# Substitutions in a nanobody against a Peribacillus homeodomain protein

The target is a homeodomain phBC6A51-type domain-containing protein from Peribacillus: MGRRGPERQPLTPIQKFAAFRLVYRNGATMQDIADEAEVSRTTLWKWQQREDFAKHYEQEYRNMVQRIRMSGRRRVR

The starting binder is a nanobody: QLQLVESGGGLVQAGGSLRLSCTASGSIYVMGWFRQGPGKEREFVASIRWNNGRTYYVDSVKGRFTISRDNAKNTLYLQMNSLKSEDTAVYYCAALGLGGPNSQYHWGKGTRVTVSS

Structure prediction before any mutation:
């Protein structure tokens, strides 16, 4: 018995972890992140093609930007 | 709501050691340490997957830092040995819980580590 019909599964915690690591990549390769997530690079690439994964990545990216702004840095105009 | 409390930071001479702790209030999927040095962006240091204990380290700390966990106390540790001045930073605990649709990364307030040369 294979998978049920095509329906989108909610993001798993490890997928959310991978998205977070992509935001805080700090020079890590795709192989490094895939290893930490315990998947192949191909699987990590497939996750990145999902719209819900991309939206979660963008949310974490915006969270990162907001933390930088909240750190008290001032912009001189 | 997942809360993280770090401790263990301080001033230490180069070559010295410190042990950081982070206690979590809630169910954990993965925890890790990040750090932010003076004038730098926050960067990954190490992580541990809660269910299987698998660890990952940034290259610059391999062999010197050890991440570990105590499941019973819901506590993350970072043992830092052979400290160098470039390790000076605010160290942040970060965690992703097992929560459903609300799960996002949570951060502690940070603990300062200063390595004097």
């Amino acid at each position: 018995m294979g998978r049920r019909g095509p329906e989108r599964q909610p993001l798993t915690p490890i997928q959310k972890f991978a998205a977070f690591r992509l935001v805080y990549r700090n020079g890590a390769t795709m192989q490094d992140i895939a290893d930490e997530a315990e998947v192949s690079r191909t699987t990590l690439w497939k996750w990145q093609q999902r719209e819900d994964f991309a939206k979660h990545y963008e949310q974490e990216y915006r969270n990162m930007v907001q933390r930088i702004r909240m750190s008290g840095r001032r912009r001189v105009r | 709501q997942l809360q993280l409390v770090e401790s263990g930071g301080g001033l230490v001479q180069a070559g010295g050691s410190l042990r950081l702790s982070c206690t979590a209030s809630g169910s954990i999927y993965v925890m890790g340490w990040f750090r932010q040095g003076p004038g730098k962006e926050r960067e990954f240091v190490a992580s541990i997957r809660w269910n299987n204990g698998r660890t990952y380290y940034v290259d610059s700390v391999k062999g010197r830092f050890t991440i570990s966990r105590d499941n019973a106390k819901n506590t993350l540790y970072l043992q830092m040995n052979s400290l160098k001045s470039e390790d000076t930073a605010v160290y942040y605990c970060a965690a992703l819980g097992l929560g459903g649709p609300n799960s996002q990364y949570h951060w502690g307030k940070g603990t300062r580590v200063t390595v004097s040369s």

The mostly helical target site combines hydrophobic residues (Pro13, Ile14, Phe17, Phe20, Tyr24) with charged ones, including Lys16, Glu36, Glu38 and Glu60. All structures and binding outcomes here come from computation and have not been measured.

Numbering runs sequentially along each chain rather than by an antibody scheme, and residues below belong to the nanobody unless marked as the target's. Each variant is built from and compared with the baseline, the best design so far.

## 1. Tyr105Leu

Problem: Tyr105 rests against target Phe17 and Phe20, and its backbone hydrogen-bonds to target Glu60. How would you describe the impact of Tyr105Leu on binding?

Solution: Negative, by prediction. Leucine retains only target Phe20, and Asn52 loses its hydrogen bond to target Glu38. A ring probably spans the phenylalanines better.

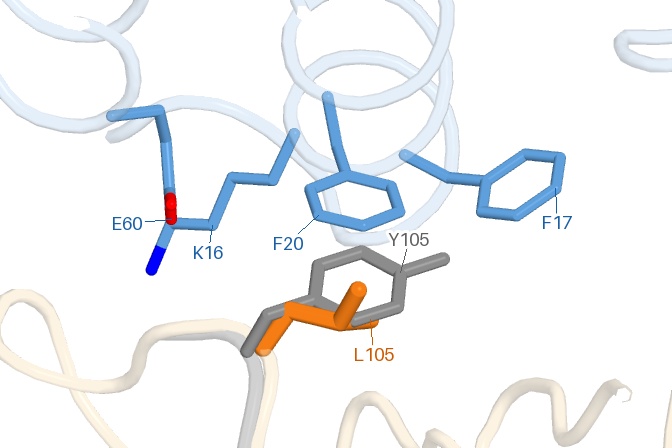
Tyr105Leu near target Phe17, Phe20 and Glu60, with the old side chain gray, the new one orange and target residues blue. Throughout, dashed lines are the polar contacts of just the one model drawn; the text counts only contacts that most of the models share.

## 2. Leu96Val

Problem: Leu96 touches target Pro13, Lys16 and Phe17. Does Leu96Val strengthen or weaken the complex?

Solution: It greatly weakens the predicted complex, leaving no reliable placement. Valine, shorter and branched nearer the backbone, may not reach this patch.

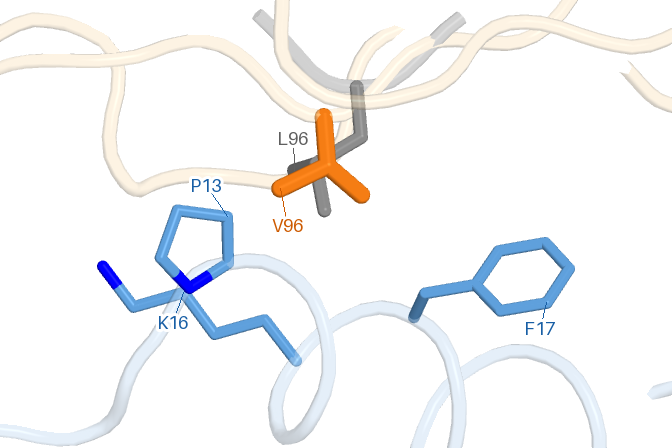
Leu96Val near target Pro13, Lys16 and Phe17.

## 3. Val30Tyr

Problem: Val30 contacts target Phe17. Characterise the binding outcome of Val30Tyr.

Solution: Impaired binding is predicted. Tyr30 touches target Ile14 as well as Phe17, and Tyr56 gains a hydrogen bond to target Glu38. However, Tyr29 loses target Ile14 and Leu96 loses target Phe17, suggesting that the ring crowds its neighbours.

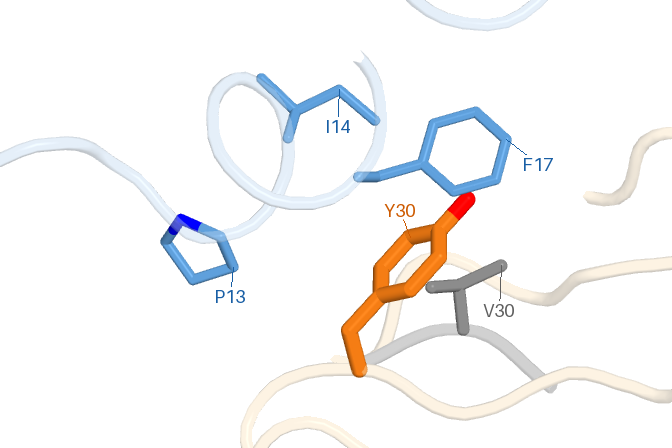
Val30Tyr near target Pro13, Ile14 and Phe17.

## 4. Ser103Thr

Problem: Ser103 hydrogen-bonds to target Lys16 through both backbone and side chain. Is binding gained or reduced with Ser103Thr?

Solution: Reduced, as modelled. Only the backbone bond survives, perhaps because the added methyl turns the hydroxyl away.

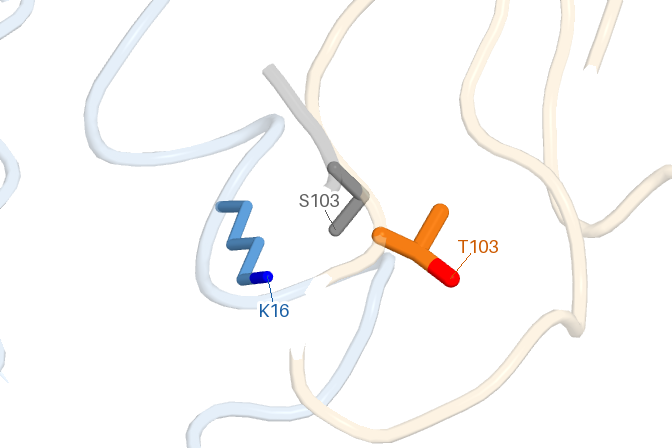
Ser103Thr near target Lys16.

## 5. Tyr56Leu

Problem: Tyr56 lies against target Glu36. Tyr56Leu: keep or toss?

Solution: Toss; predicted binding worsens sharply, and the nanobody's position becomes uncertain. A flat ring with a hydroxyl may suit this acidic surface better than leucine does.

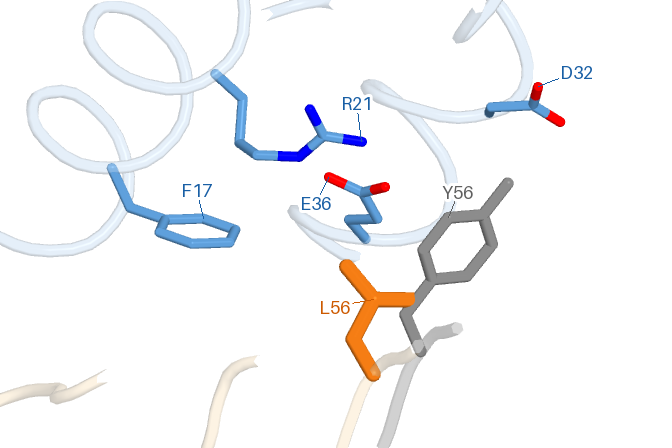
Tyr56Leu near target Phe17, Arg21, Asp32 and Glu36.

## 6. Tyr29Arg+Arg54Ser+Tyr105Trp

Problem: Tyr29 touches target Pro13 and Ile14, Arg54 forms a salt bridge with target Glu38, and Tyr105 spans target Phe17 and Phe20. Assess whether this variant is likely to gain or lose affinity.

Solution: It is expected to lose a great deal, and no dependable complex emerges. Charge beside a hydrophobic patch, a missing salt bridge or an oversized ring could each contribute.

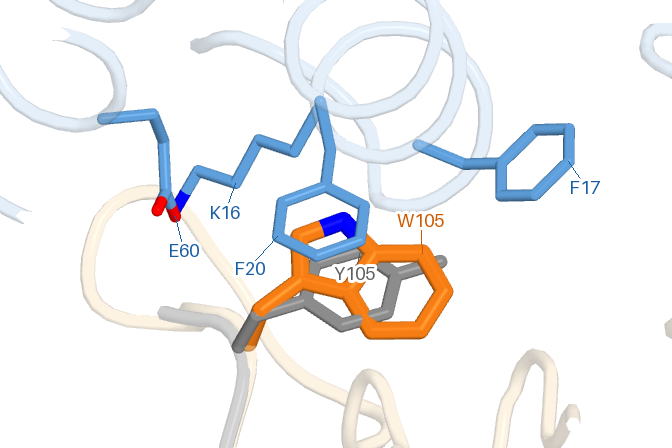
Tyr105Trp, laid onto the earlier design's pose, near target Phe17, Phe20 and Glu60.

## 7. Arg54Tyr

Problem: Arg54 lies along target Glu38 and pairs with its charge. How would you describe the impact of Arg54Tyr?

Solution: Negative, as computed. Tyrosine still touches target Glu38, but the salt bridge disappears, as does Asn52's hydrogen bond. Packing alone apparently cannot replace the charge pairing.

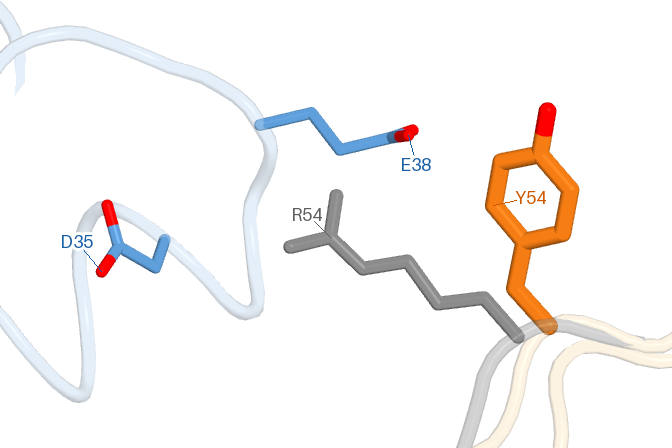
Arg54Tyr near target Asp35 and Glu38.

## 8. Val30Tyr+Leu96Phe+Tyr105Leu

Problem: Val30, Leu96 and Tyr105 all meet target Phe17. Does replacing them together strengthen or weaken the complex?

Solution: It weakens the modelled complex and shifts the nanobody. Phe96 keeps leucine's partners, but Tyr30 touches only target Ile14, and Leu105 only target Phe20. Ser103 and Gln104 lose side-chain hydrogen bonds. Val30Tyr and Tyr105Leu are each unfavourable alone, so the effect of Leu96Phe remains unclear.

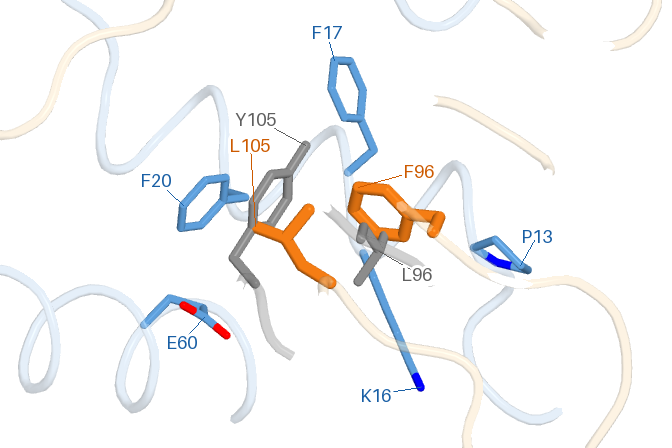
Leu96Phe+Tyr105Leu near target Pro13, Lys16, Phe17 and Phe20.

## 9. Tyr29Leu+Val30Phe+Tyr105Leu

Problem: Together, the original residues cover target Pro13, Ile14, Phe17 and Phe20. Characterise this variant's binding outcome.

Solution: Severely impaired binding is predicted, with no trustworthy arrangement. The replacements are all hydrophobic, which suggests that shape matters too, though their individual shares are unknown.

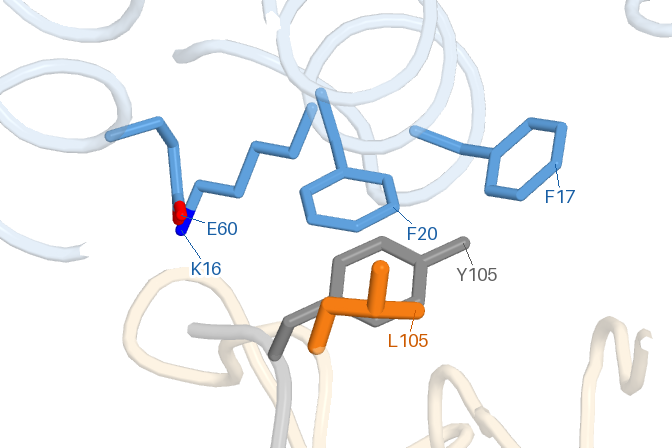
Tyr105Leu near target Lys16, Phe17, Phe20 and Glu60.

## 10. Asn52Ser

Problem: Asn52 hydrogen-bonds to target Glu38. Is binding gained or reduced with Asn52Ser?

Solution: Gained, by prediction, and this variant becomes the baseline. Ser52 has no consistent contact with the target, so the contacts do not explain the improvement.

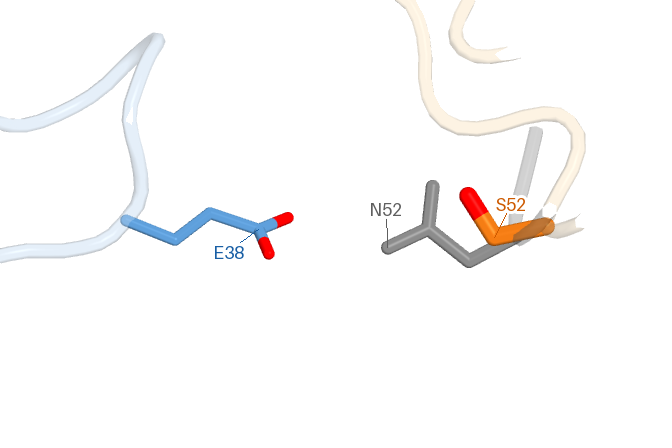
Asn52Ser near target Glu38.

## 11. Tyr29Asn+Gln104Asn+Tyr105Arg

Problem: Tyr29 covers target Pro13 and Ile14, Gln104 hydrogen-bonds to target Asn63, and Tyr105 covers target Phe17 and Phe20. Keep or toss this variant?

Solution: Toss; computed binding is far worse, and the nanobody cannot be placed reliably. Polar replacements probably suit the hydrophobic surface poorly, although no single substitution can be blamed.

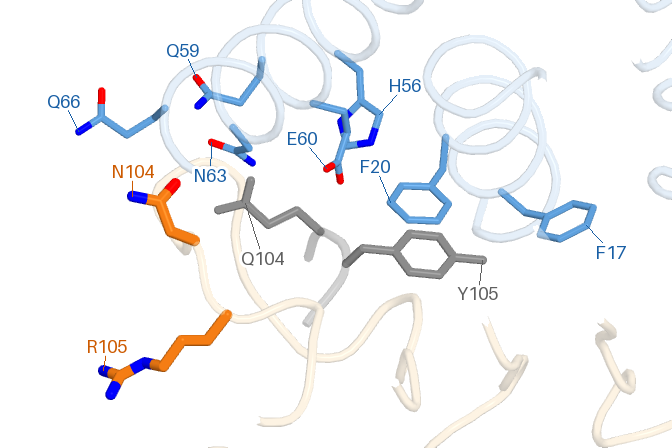
Gln104Asn+Tyr105Arg, laid onto the earlier design's pose, near target Phe17, Phe20, Glu60 and Asn63.

## 12. Gly97Glu

Problem: Gly97 makes no lasting target contact. Assess whether Gly97Glu is likely to gain or lose affinity.

Solution: A large loss is predicted, with no well-defined complex. Contacts offer no explanation, but the loop may need glycine's flexibility or small size to position Leu96.

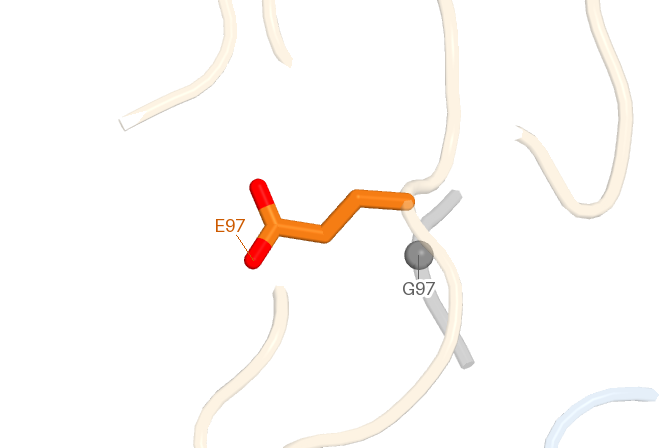
Gly97Glu, with no target residue close enough to be drawn.

## 13. Arg49Trp+Arg54Leu+Tyr105Gly

Problem: Both arginines form salt bridges with target Glu38, while Tyr105 rests on target Phe17 and Phe20. How would you describe this variant's impact?

Solution: Strongly negative, as modelled, leaving the binding geometry unresolved. Removing charge pairing and aromatic packing together probably costs too much.

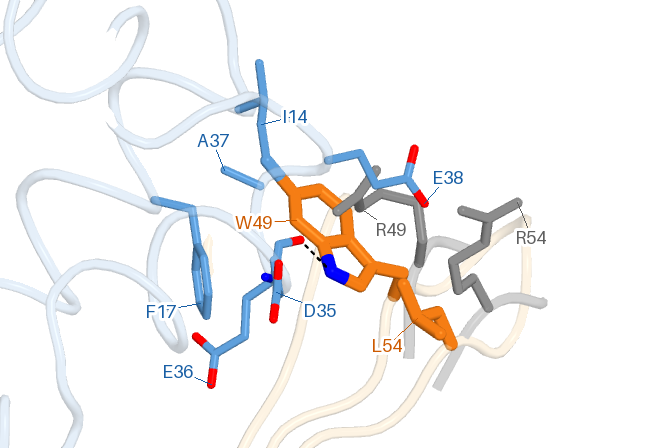
Arg49Trp+Arg54Leu near target Ile14, Phe17, Glu36 and Glu38.

## 14. Tyr105Phe

Problem: Tyr105 meets target Phe17 and Phe20, with a backbone bond to target Glu60. Does Tyr105Phe strengthen or weaken the complex?

Solution: It strengthens the predicted complex and joins Asn52Ser in the baseline. Phe105 preserves those contacts, while Ser47 gains target Phe17 and Leu96 loses target Lys16. Given leucine's result, the ring seems to matter here and the hydroxyl seems dispensable.

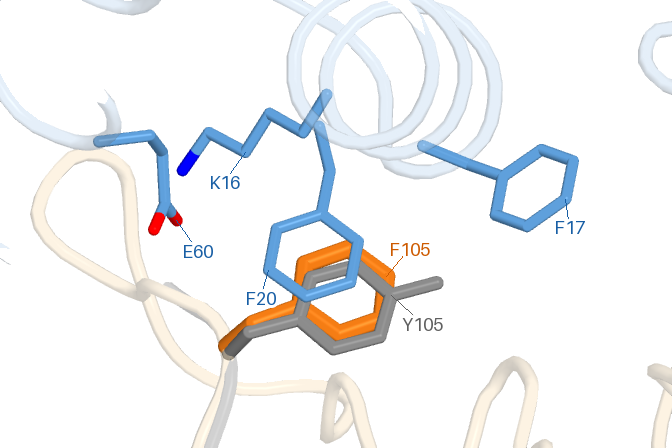
Tyr105Phe near target Lys16, Phe17, Phe20 and Glu60.

## 15. Arg49His

Problem: Arg49 now touches target Ile14, hydrogen-bonds to the backbone of target Glu36 and pairs with target Glu38. Characterise the binding outcome of Arg49His.

Solution: Greatly impaired binding is predicted. Histidine keeps the hydrogen bond and touches target Glu38, but loses the salt bridge and target Ile14. Ser47 also leaves target Phe17. In this baseline, those losses plausibly explain the drop.

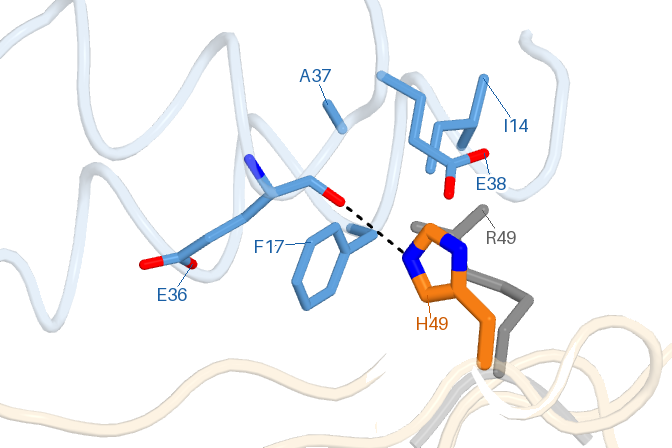
Arg49His near target Ile14, Phe17, Glu36 and Glu38.

## 16. Asn102Ile

Problem: Asn102 has no regular partner on the target. Is binding gained or reduced with Asn102Ile?

Solution: Reduced, as computed. Isoleucine finds no partner either, so the contacts leave this result unexplained.

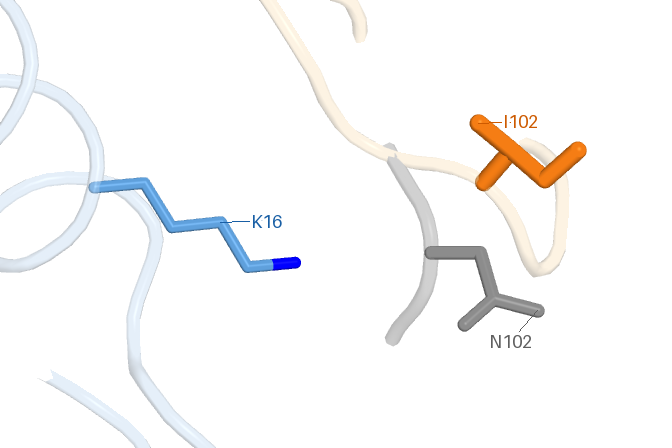
Asn102Ile near target Lys16.

## 17. Tyr29Phe+Arg49His+Gln104Tyr

Problem: Tyr29 touches target Pro13 and Ile14, Arg49 engages target Ile14, Glu36 and Glu38, and Gln104 hydrogen-bonds to target Asn63. Keep or toss this variant?

Solution: Keep; predicted binding improves, making it the baseline. Phe29 retains tyrosine's partners, His49 holds only the backbone of target Glu36, and Tyr104 lies against target His56, Gln59 and Glu60. Tyr56 gains a hydrogen bond to target Glu38, and Leu96 regains target Lys16, while Ser103 loses its backbone bond to that lysine. The new contacts may offset Arg49His, which is so costly alone, but no substitution can be credited individually.

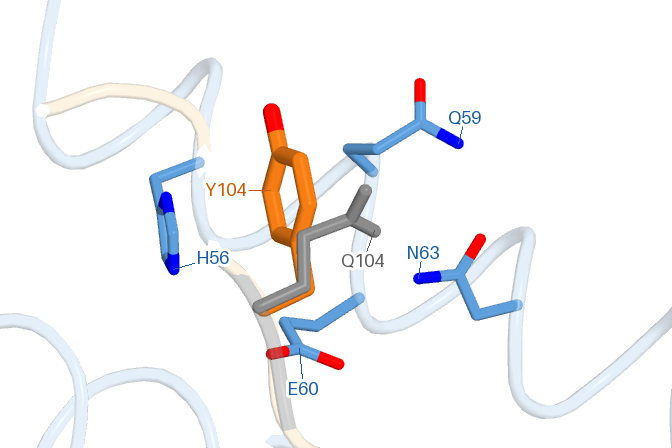
Gln104Tyr near target His56, Gln59, Glu60 and Asn63.

## What this target wants

Variant 17 is the best overall, carrying Tyr29Phe+Arg49His+Asn52Ser+Gln104Tyr+Tyr105Phe. It is predicted to bind far better than the starting design, through a confidently modelled interface.

Its sequence is: QLQLVESGGGLVQAGGSLRLSCTASGSIFVMGWFRQGPGKEREFVASIHWNSGRTYYVDSVKGRFTISRDNAKNTLYLQMNSLKSEDTAVYYCAALGLGGPNSYFHWGKGTRVTVSS

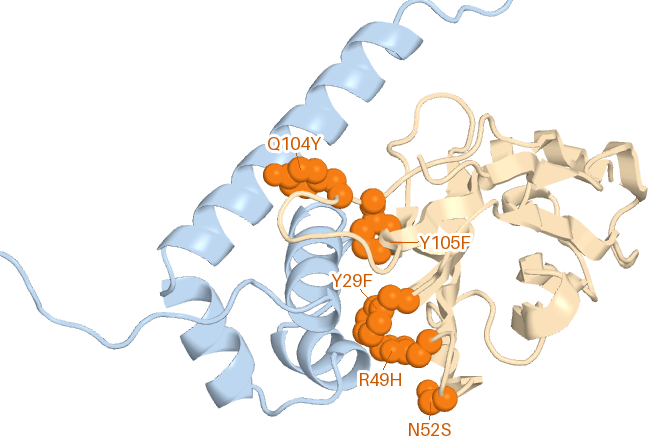
The whole final complex, with the target pale blue, the binder pale orange and side chains that differ from the start as orange spheres.

The predictions favour closely fitted hydrophobic side chains over target Pro13, Ile14, Phe17 and Phe20: a ring at 29, compact valine at 30, leucine at 96 and phenylalanine at 105. Phe34 and Trp107 cover target Phe20 and Tyr24, and residues 42 to 44 meet target Asn26, though no variant tests these positions.

Along the target's acidic stretch, they favour Arg54 for charge pairing and Tyr56 for packing and hydrogen bonding. Serine at 103 suits target Lys16. Tyr104 extends the packing to target His56 and Gln59, but is supported only in combination with Phe29 and His49.

The predictions argue against losing the ring at 56 or 105, enlarging Val30, shortening Leu96 or neutralising Arg54. They also disfavour Arg49His on its own, as well as Gly97Glu and Asn102Ile, a reminder that loop residues can matter without steadily touching the target.